Researcher: The target is a Pseudomonas type III secretion effector protein.

Target sequence: MLDNFKVFNDPKNPSYITPQGLKTKAESPLTGHPHKDQDTRLAREIMKRPDLLKALDRDGRTGGLDAQLTRQNIYDVIRSDNPLKFKDDEQLAKDMLKNFNQLKGSFWSKDIKFADLDAKAQRPLTGDTYRDQLTQLAREVSNRSNLLQQMDNTAGPDYDGRINKKALKKLSR

Starting binder: SELLEDAINDLSGFLDEIAEIVFPDDKKKRAEAFEIAQLVFNLDDEAEENGMSDREVIRRAVKLSRRFFEFVREYLRENQ

Here is the predicted structure of the unmutated complex.
């Protein structure tokens, strides 16, 4: 996709590919021309995987879905080894609930602080599957500033950089 | 009640911390211990769904805590 981006990009907006453009390409009949048919098959495979399509749409800083598959988004997906890139915000909120006590800076704390997530996101991967999963969860959530804002604000009117159990329950539904 | 909900959350955190201490390298046993602690963490949802009284919640939390410590005790005996 990245190597032949111009095959799929929007003619009016060449900086990105749209899901509608991919759908139209995927619905095109095979022509017998090897390169054109390869592009059609690629579009068909992406349309079969809504998690992949959303990962390619998702902004790498905000986590926002705007139906604009940019070169940067595609590059970020190819480069990333974090399997959580395919999860939506609801699924990430469920993962945070499941790991709530481990994501806190102290087991006596009521909330996960943004600083706690940042500290865990900065940890190197160690090969311990459990610890590395927490690191990668913190990393992926930190790349979704829209989700972080929703977590902080959902339980109350003030943004205080804290995530409580109630906010995660609301977002995981 | 809010006080009971806070106590349940603290208990689940304590159990999770113990599981990390006891099972630093045994990820299968650590996961089993985490599952018990997770049942404690979810008691507020269970109580809301089933209309459980505070007394029933406390009784359930005590039973889950006993199950957790029996699991830890058995592991420590087997690995001596």
């Amino acid at each position: 996709m990245l190597d032949n981006f111009k095959v799929f990009n929007d003619p009016k907006n060449p900086s990105y590919i749209t899901p509608q453009g991919l759908k139209t390409k995927a619905e095109s009949p095979l022509t017998g021309h090897p390169h054109k048919d390869q592009d059609t098959r690629l579009a068909r495979e992406i349309m079969k995987r809504p998690d992949l399509l959303k990962a390619l749409d998702r902004d790498g800083r905000t986590g926002g879905l705007d139906a604009q598959l940019t070169r940067q988004n595609i590059y970020d997906v190819i480069r990333s080894d974090n399997p959580l890139k395919f999860k939506d915000d609801e699924q990430l909120a469920k993962d945070m609930l499941k790991n709530f006590n481990q994501l806190k800076g102290s087991f006596w704390s009521k909330d996960i602080k943004f600083a706690d997530l940042d500290a865990k996101a900065q940890r190197p991967l160690t090969g311990d599957t459990y610890r590395d999963q927490l690191t990668q969860l913190a990393r992926e959530v930190s790349n979704r500033s829209n989700l972080l804002q929703q977590m902080d604000n959902t339980a109350g009117p003030d943004y205080d950089g804290r995530i409580n159990k109630k906010a995660l329950k609301k977002l995981s539904r | 009640s809010e006080l009971l909900e806070d106590a349940i959350n603290d208990l689940s955190g304590f159990l999770d911390e113990i599981a990390e201490i006891v099972f630093p390298d045994d990820k299968k046993k650590r996961a089993e211990a985490f599952e018990i602690a997770q049942l404690v963490f979810n008691l507020d949802d269970e109580a809301e769904e089933n209309g459980m009284s505070d007394r029933e919640v406390i009784r359930r939390a005590v039973k889950l805590s006993r199950r957790f410590f029996e699991f830890v005790r058995e592991y420590l005996r087997e690995n001596q």

Modeller: Every structure and binding outcome here is computed, not measured.

Researcher: In the binder's first helix, Asp6 grazes target Lys110; in its second, Phe34 rests on target Tyr130. Does D6P with F34W improve on the starting design?

Modeller: No, predicted binding declines sharply, and no reliable pose emerges. Proline may disrupt the helix, or tryptophan may be too bulky.

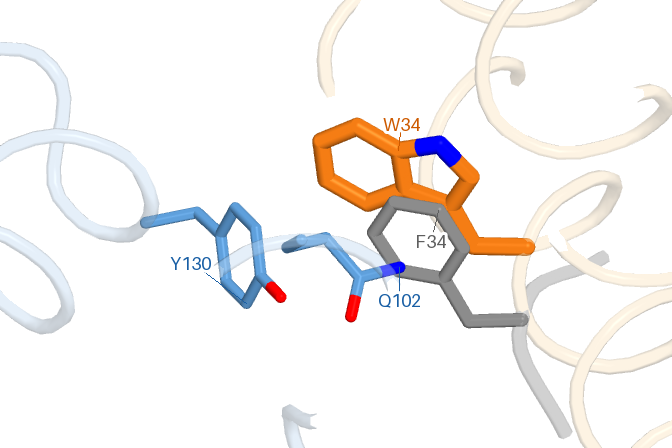
F34W beside target Gln102 and Tyr130, with the old side chain gray, the new one orange and target residues blue. Throughout, dashed lines are the polar contacts of just the one model drawn; the discussion ignores those that don't recur across predictions.

Researcher: Binder Asp10 brushes target Trp108, and Glu17 lies against target Phe107. Does D10N with E17R push affinity up or down?

Modeller: Neither direction, the prediction suggests. Asn10 only skims the target's loop, while Arg17 keeps the Phe107 contact and hydrogen-bonds to the target backbone at Asn101 and Lys104, for no apparent net gain.

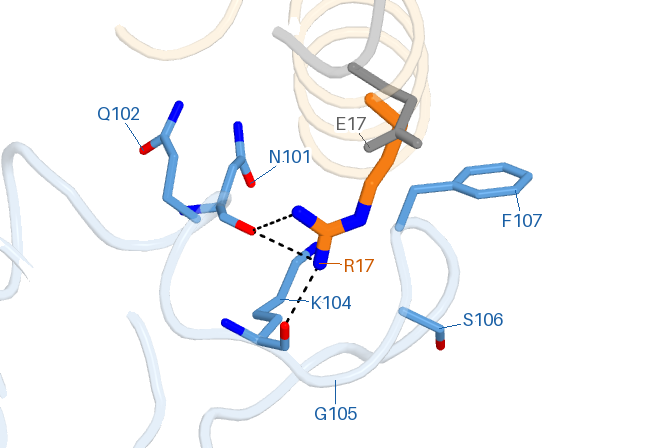
E17R with target Asn101, Gln102 and Lys104 through Phe107.

Researcher: Binder Ser12 hydrogen-bonds to target Asn101, and Gln38 just reaches target Leu97 and Lys98. Would a mutant with S12M and Q38L bind better or worse?

Modeller: Far worse, by prediction. There is no trustworthy pose to explain it, though methionine might not fit where the small serine sits.

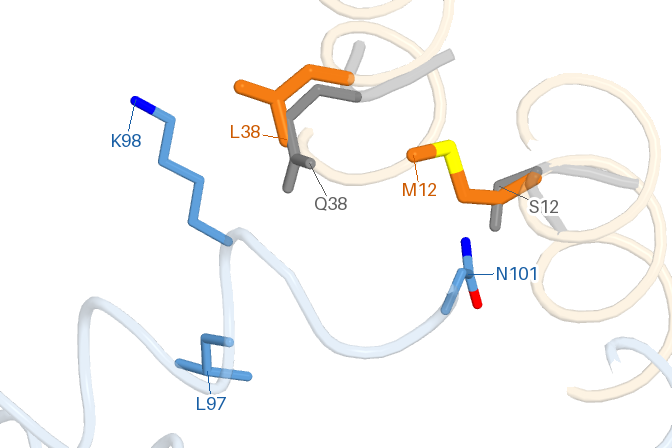
S12M and Q38L laid onto the earlier pose, near target Leu97, Lys98 and Asn101.

Researcher: D10L changes the aspartate near target Trp108, and R30P replaces an arginine that pairs with target Asp128 and leans on Tyr130. Does binding improve?

Modeller: No, modelled binding is on a par. Leu10 settles against Trp108, but Pro30 makes no lasting contact and binder Phe34 loses Tyr130. A gain and a loss may cancel.

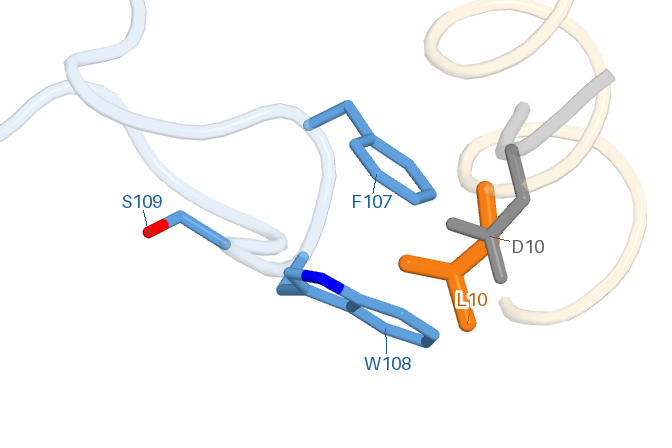
D10L beside target Phe107, Trp108 and Ser109.

Researcher: Binder Gly13 lightly contacts target Asn101 and Phe107, and binder Phe14 sits against that ring. Which way does G13Q with F14I move affinity?

Modeller: Predicted affinity stays about level, so the starting design remains the incumbent. Gln13 contacts both residues and hydrogen-bonds to target Lys104 and the Asn101 backbone. Ile14 still meets Phe107, perhaps filling in for phenylalanine.

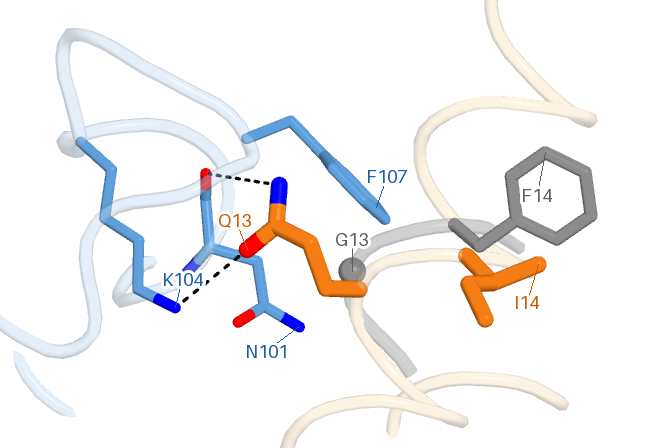
G13Q and F14I with target Asn101, Lys104 and Phe107.

Researcher: Binder Asp16 hydrogen-bonds to target Asn101 and Gln102, while Asn50 has no stable target partner. Is D16T with N50K better or worse?

Modeller: Better; predicted binding improves, and both mutations carry forward. Thr16 keeps the Asn101 bond and nestles against both amide residues. Lys50 makes no steady contact, so threonine's compact, uncharged side chain is the likelier cause, though the two aren't separated.

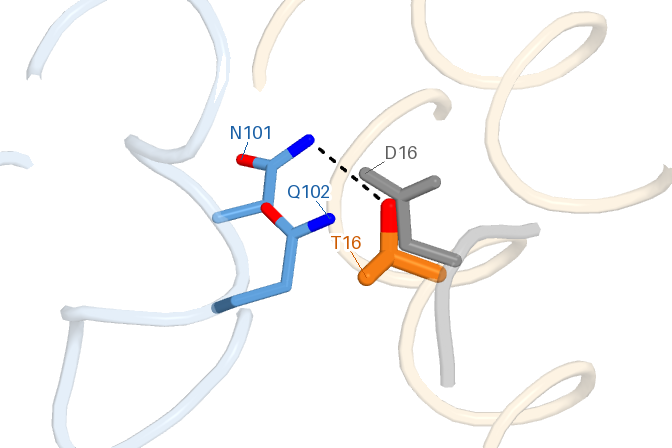
D16T against target Asn101 and Gln102.

Researcher: Binder Arg30 still engages target Asp128 and Tyr130, and Gln38 now bonds to the target's Leu97 backbone and touches Lys98. Does R30Y with Q38R improve on the incumbent?

Modeller: No, computed binding declines. Tyr30 hydrogen-bonds to target Gln102 and Tyr130, but the salt bridge goes, and binder Glu20 and Phe34 lose Tyr130. Arg38 keeps only Lys98. Those losses probably outweigh the new bonds.

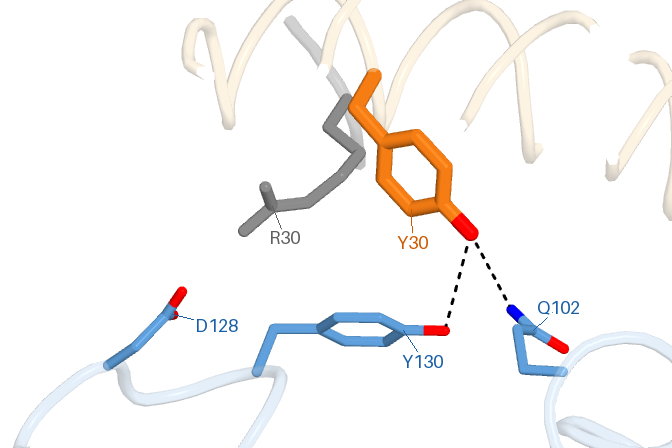
R30Y among target Gln102, Asp128 and Tyr130.

Researcher: Binder Lys27 touches target Asp128, and Phe41 lies against target Leu97, Phe100 and Lys165. Does K27R with F41N send affinity up or down?

Modeller: Steeply down in the prediction, with no dependable pose. Since K27R is conservative, I suspect the loss of an aromatic ring from a hydrophobic patch, which a small polar amide would cover poorly.

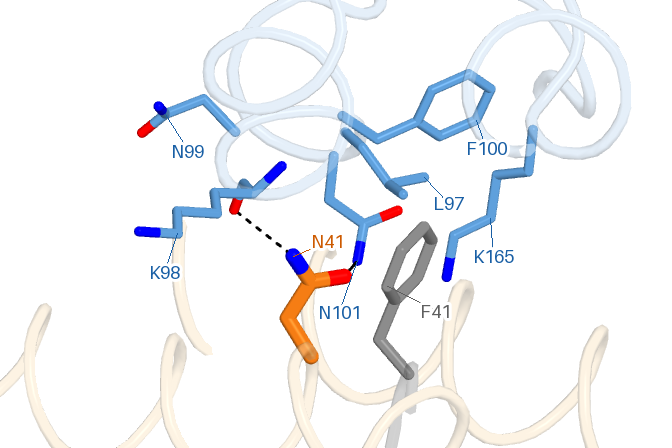
F41N with target Leu97 through Asn101 and Lys165.

Researcher: The incumbent's Asp10 forms a salt bridge with target Lys110, and its Ser12 hydrogen-bonds to target Asn101. Would D10M with S12T bind better or worse?

Modeller: Worse; expected binding drops. Met10 reaches target Trp108, but Thr12 merely touches Asn101. Binder Thr16 also loses its Asn101 bond, and Asn9 its bond to target Lys165. Threonine's extra methyl at position 12 may unsettle this polar network.

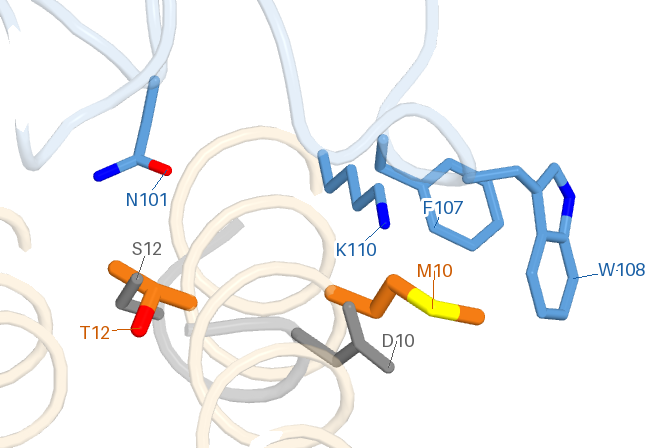
D10M and S12T near target Asn101, Phe107, Trp108 and Lys110.

Researcher: D10I replaces that same partner of target Lys110, and E17M replaces the glutamate on target Phe107. Does this mutant bind more tightly?

Modeller: Yes, predicted binding improves, and it becomes the incumbent. Ile10 lies against target Phe107 and Trp108, Met17 holds Phe107, and binder Asp6 takes over the Lys110 salt bridge. The aromatic loop plausibly prefers nonpolar neighbours, though neither mutation can be credited alone.

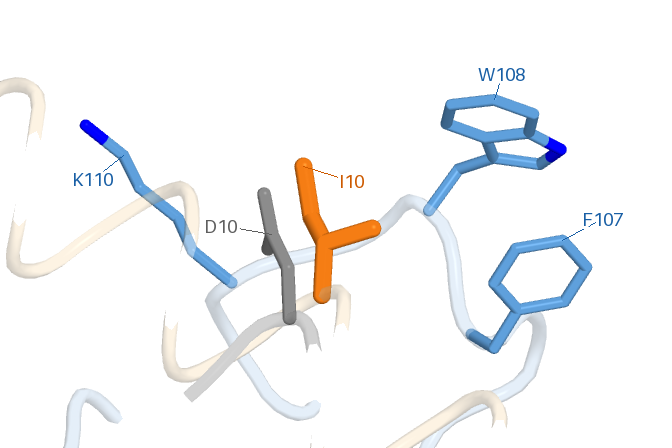
D10I beside target Phe107, Trp108 and Lys110.

Researcher: Binder Asn9 hydrogen-bonds to target Lys165 and, through its backbone, Lys104; binder Lys27 grazes target Thr129. Does N9I with K27E raise or lower affinity?

Modeller: It raises modelled affinity, and both are kept. Ile9 retains the backbone bond and rests against target Lys110 and Lys165, whose hydrocarbon stems probably suit it. That seems a likelier source than Glu27, which sits near the like charge of target Asp128. Binder Thr16 loses its bond to target Asn101.

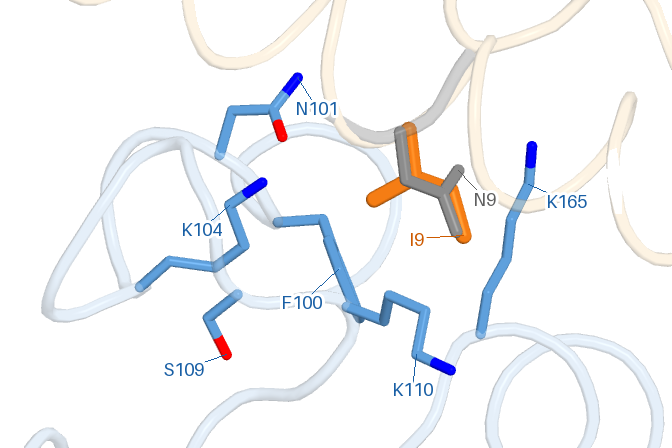
N9I among target Phe100, Asn101, Lys104, Ser109, Lys110 and Lys165.

Researcher: Binder Ser12 still bonds to target Asn101, and Thr16 touches target Asn101 and Gln102. Is S12V with T16K better or worse than the incumbent?

Modeller: Worse; computed binding drops. Lys16 bonds to target Gln102 and the Lys98 backbone, but Val12 only touches Asn101, and binder Gln38 loses its bond to target Leu97. Losing serine's hydroxyl may be the cost.

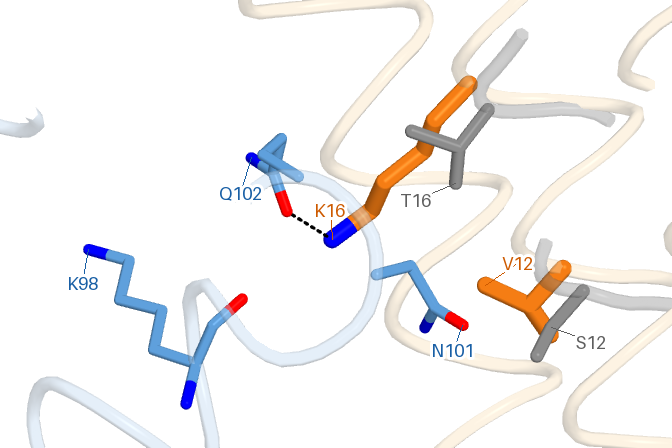
T16K and S12V with target Lys98, Asn101 and Gln102.

Researcher: Binder Gly13 skims target Asn101, Lys104 and Phe107, while Asp44 forms salt bridges with target Lys165 and Lys169. Does G13A with D44W improve binding?

Modeller: No, it is predicted to decline. Ala13 meets Asn101 and Phe107, but Trp44 finds no steady partner, and binder Ile9 and Gln38 lose hydrogen bonds. The missing salt bridges are a likely cause, though alanine may contribute.

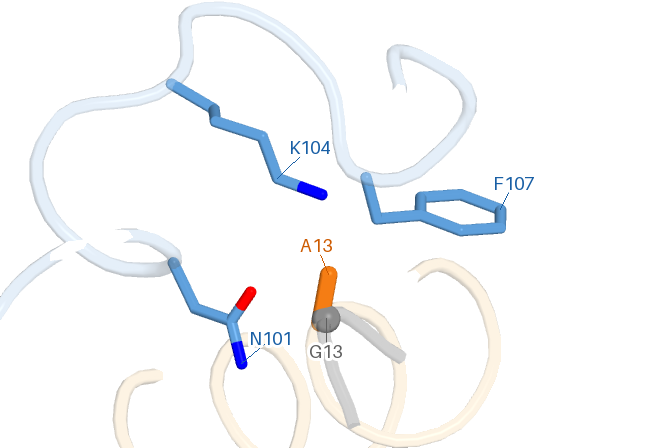
G13A near target Asn101, Lys104 and Phe107.

Researcher: Suppose G13A comes instead with F14W, enlarging the ring against target Phe107. Does affinity go up or down?

Modeller: Far down, as modelled. Both new residues contact Phe107. Binder Ile9 again loses its bond to target Lys104, and Arg30 leaves target Tyr130, although polar contacts form elsewhere. Added bulk may shift the binder, but the contacts don't explain so large a fall.

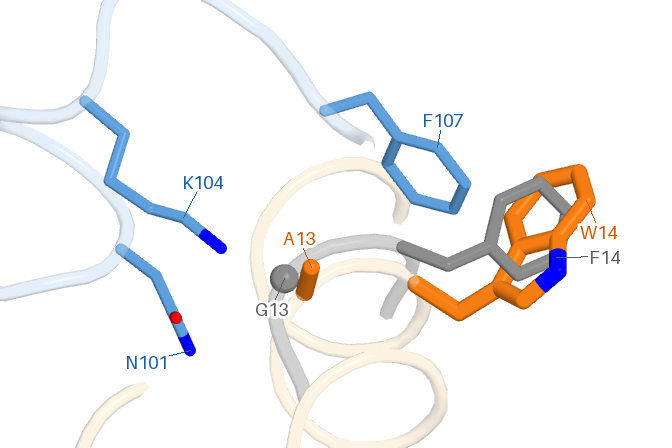
G13A and F14W beside target Asn101, Lys104 and Phe107.

Researcher: Binder Asp6 pairs with target Lys110, and Gln38 bonds to the target's Leu97 backbone and touches Lys98. Would D6Q with Q38M bind better or worse?

Modeller: Worse; predicted binding drops. Gln6 still touches Lys110 and Met38 touches Lys98, but the salt bridge and backbone bond vanish. Packing alone apparently doesn't replace them.

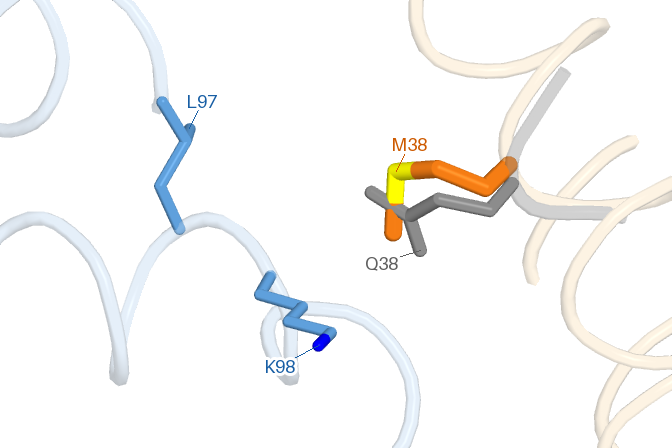
Q38M beside target Leu97 and Lys98.

Researcher: Which design is best overall?

Modeller: The one carrying N9I, D10I, D16T, E17M, K27E and N50K. It is predicted to bind far better than the start, with a confidently modelled interface.

Final binder: SELLEDAIIILSGFLTMIAEIVFPDDEKKRAEAFEIAQLVFNLDDEAEEKGMSDREVIRRAVKLSRRFFEFVREYLRENQ

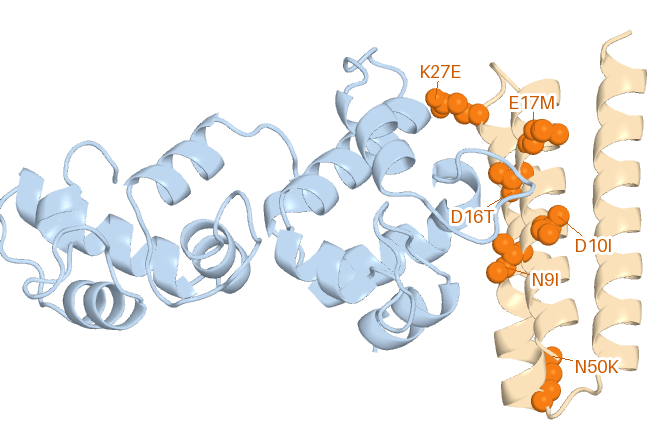
The final complex, target pale blue and binder pale orange, with side chains that differ from the start as orange spheres.

Researcher: What does this target want from a binder?

Modeller: On the first helix, the predictions favor nonpolar side chains: Ile10, Phe14 and Met17 against the target's Phe107 and Trp108 loop, and Ile9 against its lysine stems. They also favor small, polar Ser12 and compact Thr16 beside target Asn101. On the second helix, Phe41 covers target Leu97 and Phe100, Gln38 bonds to the target backbone, and Arg30 and Phe34 meet target Tyr130. Acids at binder positions 6, 44 and 45 pair with target Lys110, Lys165 and Lys169.

Because mutations come in pairs, individual roles remain inferences. Still, the predictions argue against replacing binder Ser12, Gln38 or Phe41, removing the acids at 6 or 44, placing proline early in the first helix, or enlarging positions 13 and 14 together. They favor adding nonpolar contact while preserving these anchors, since extra hydrogen bonds alone bring no reliable predicted gain.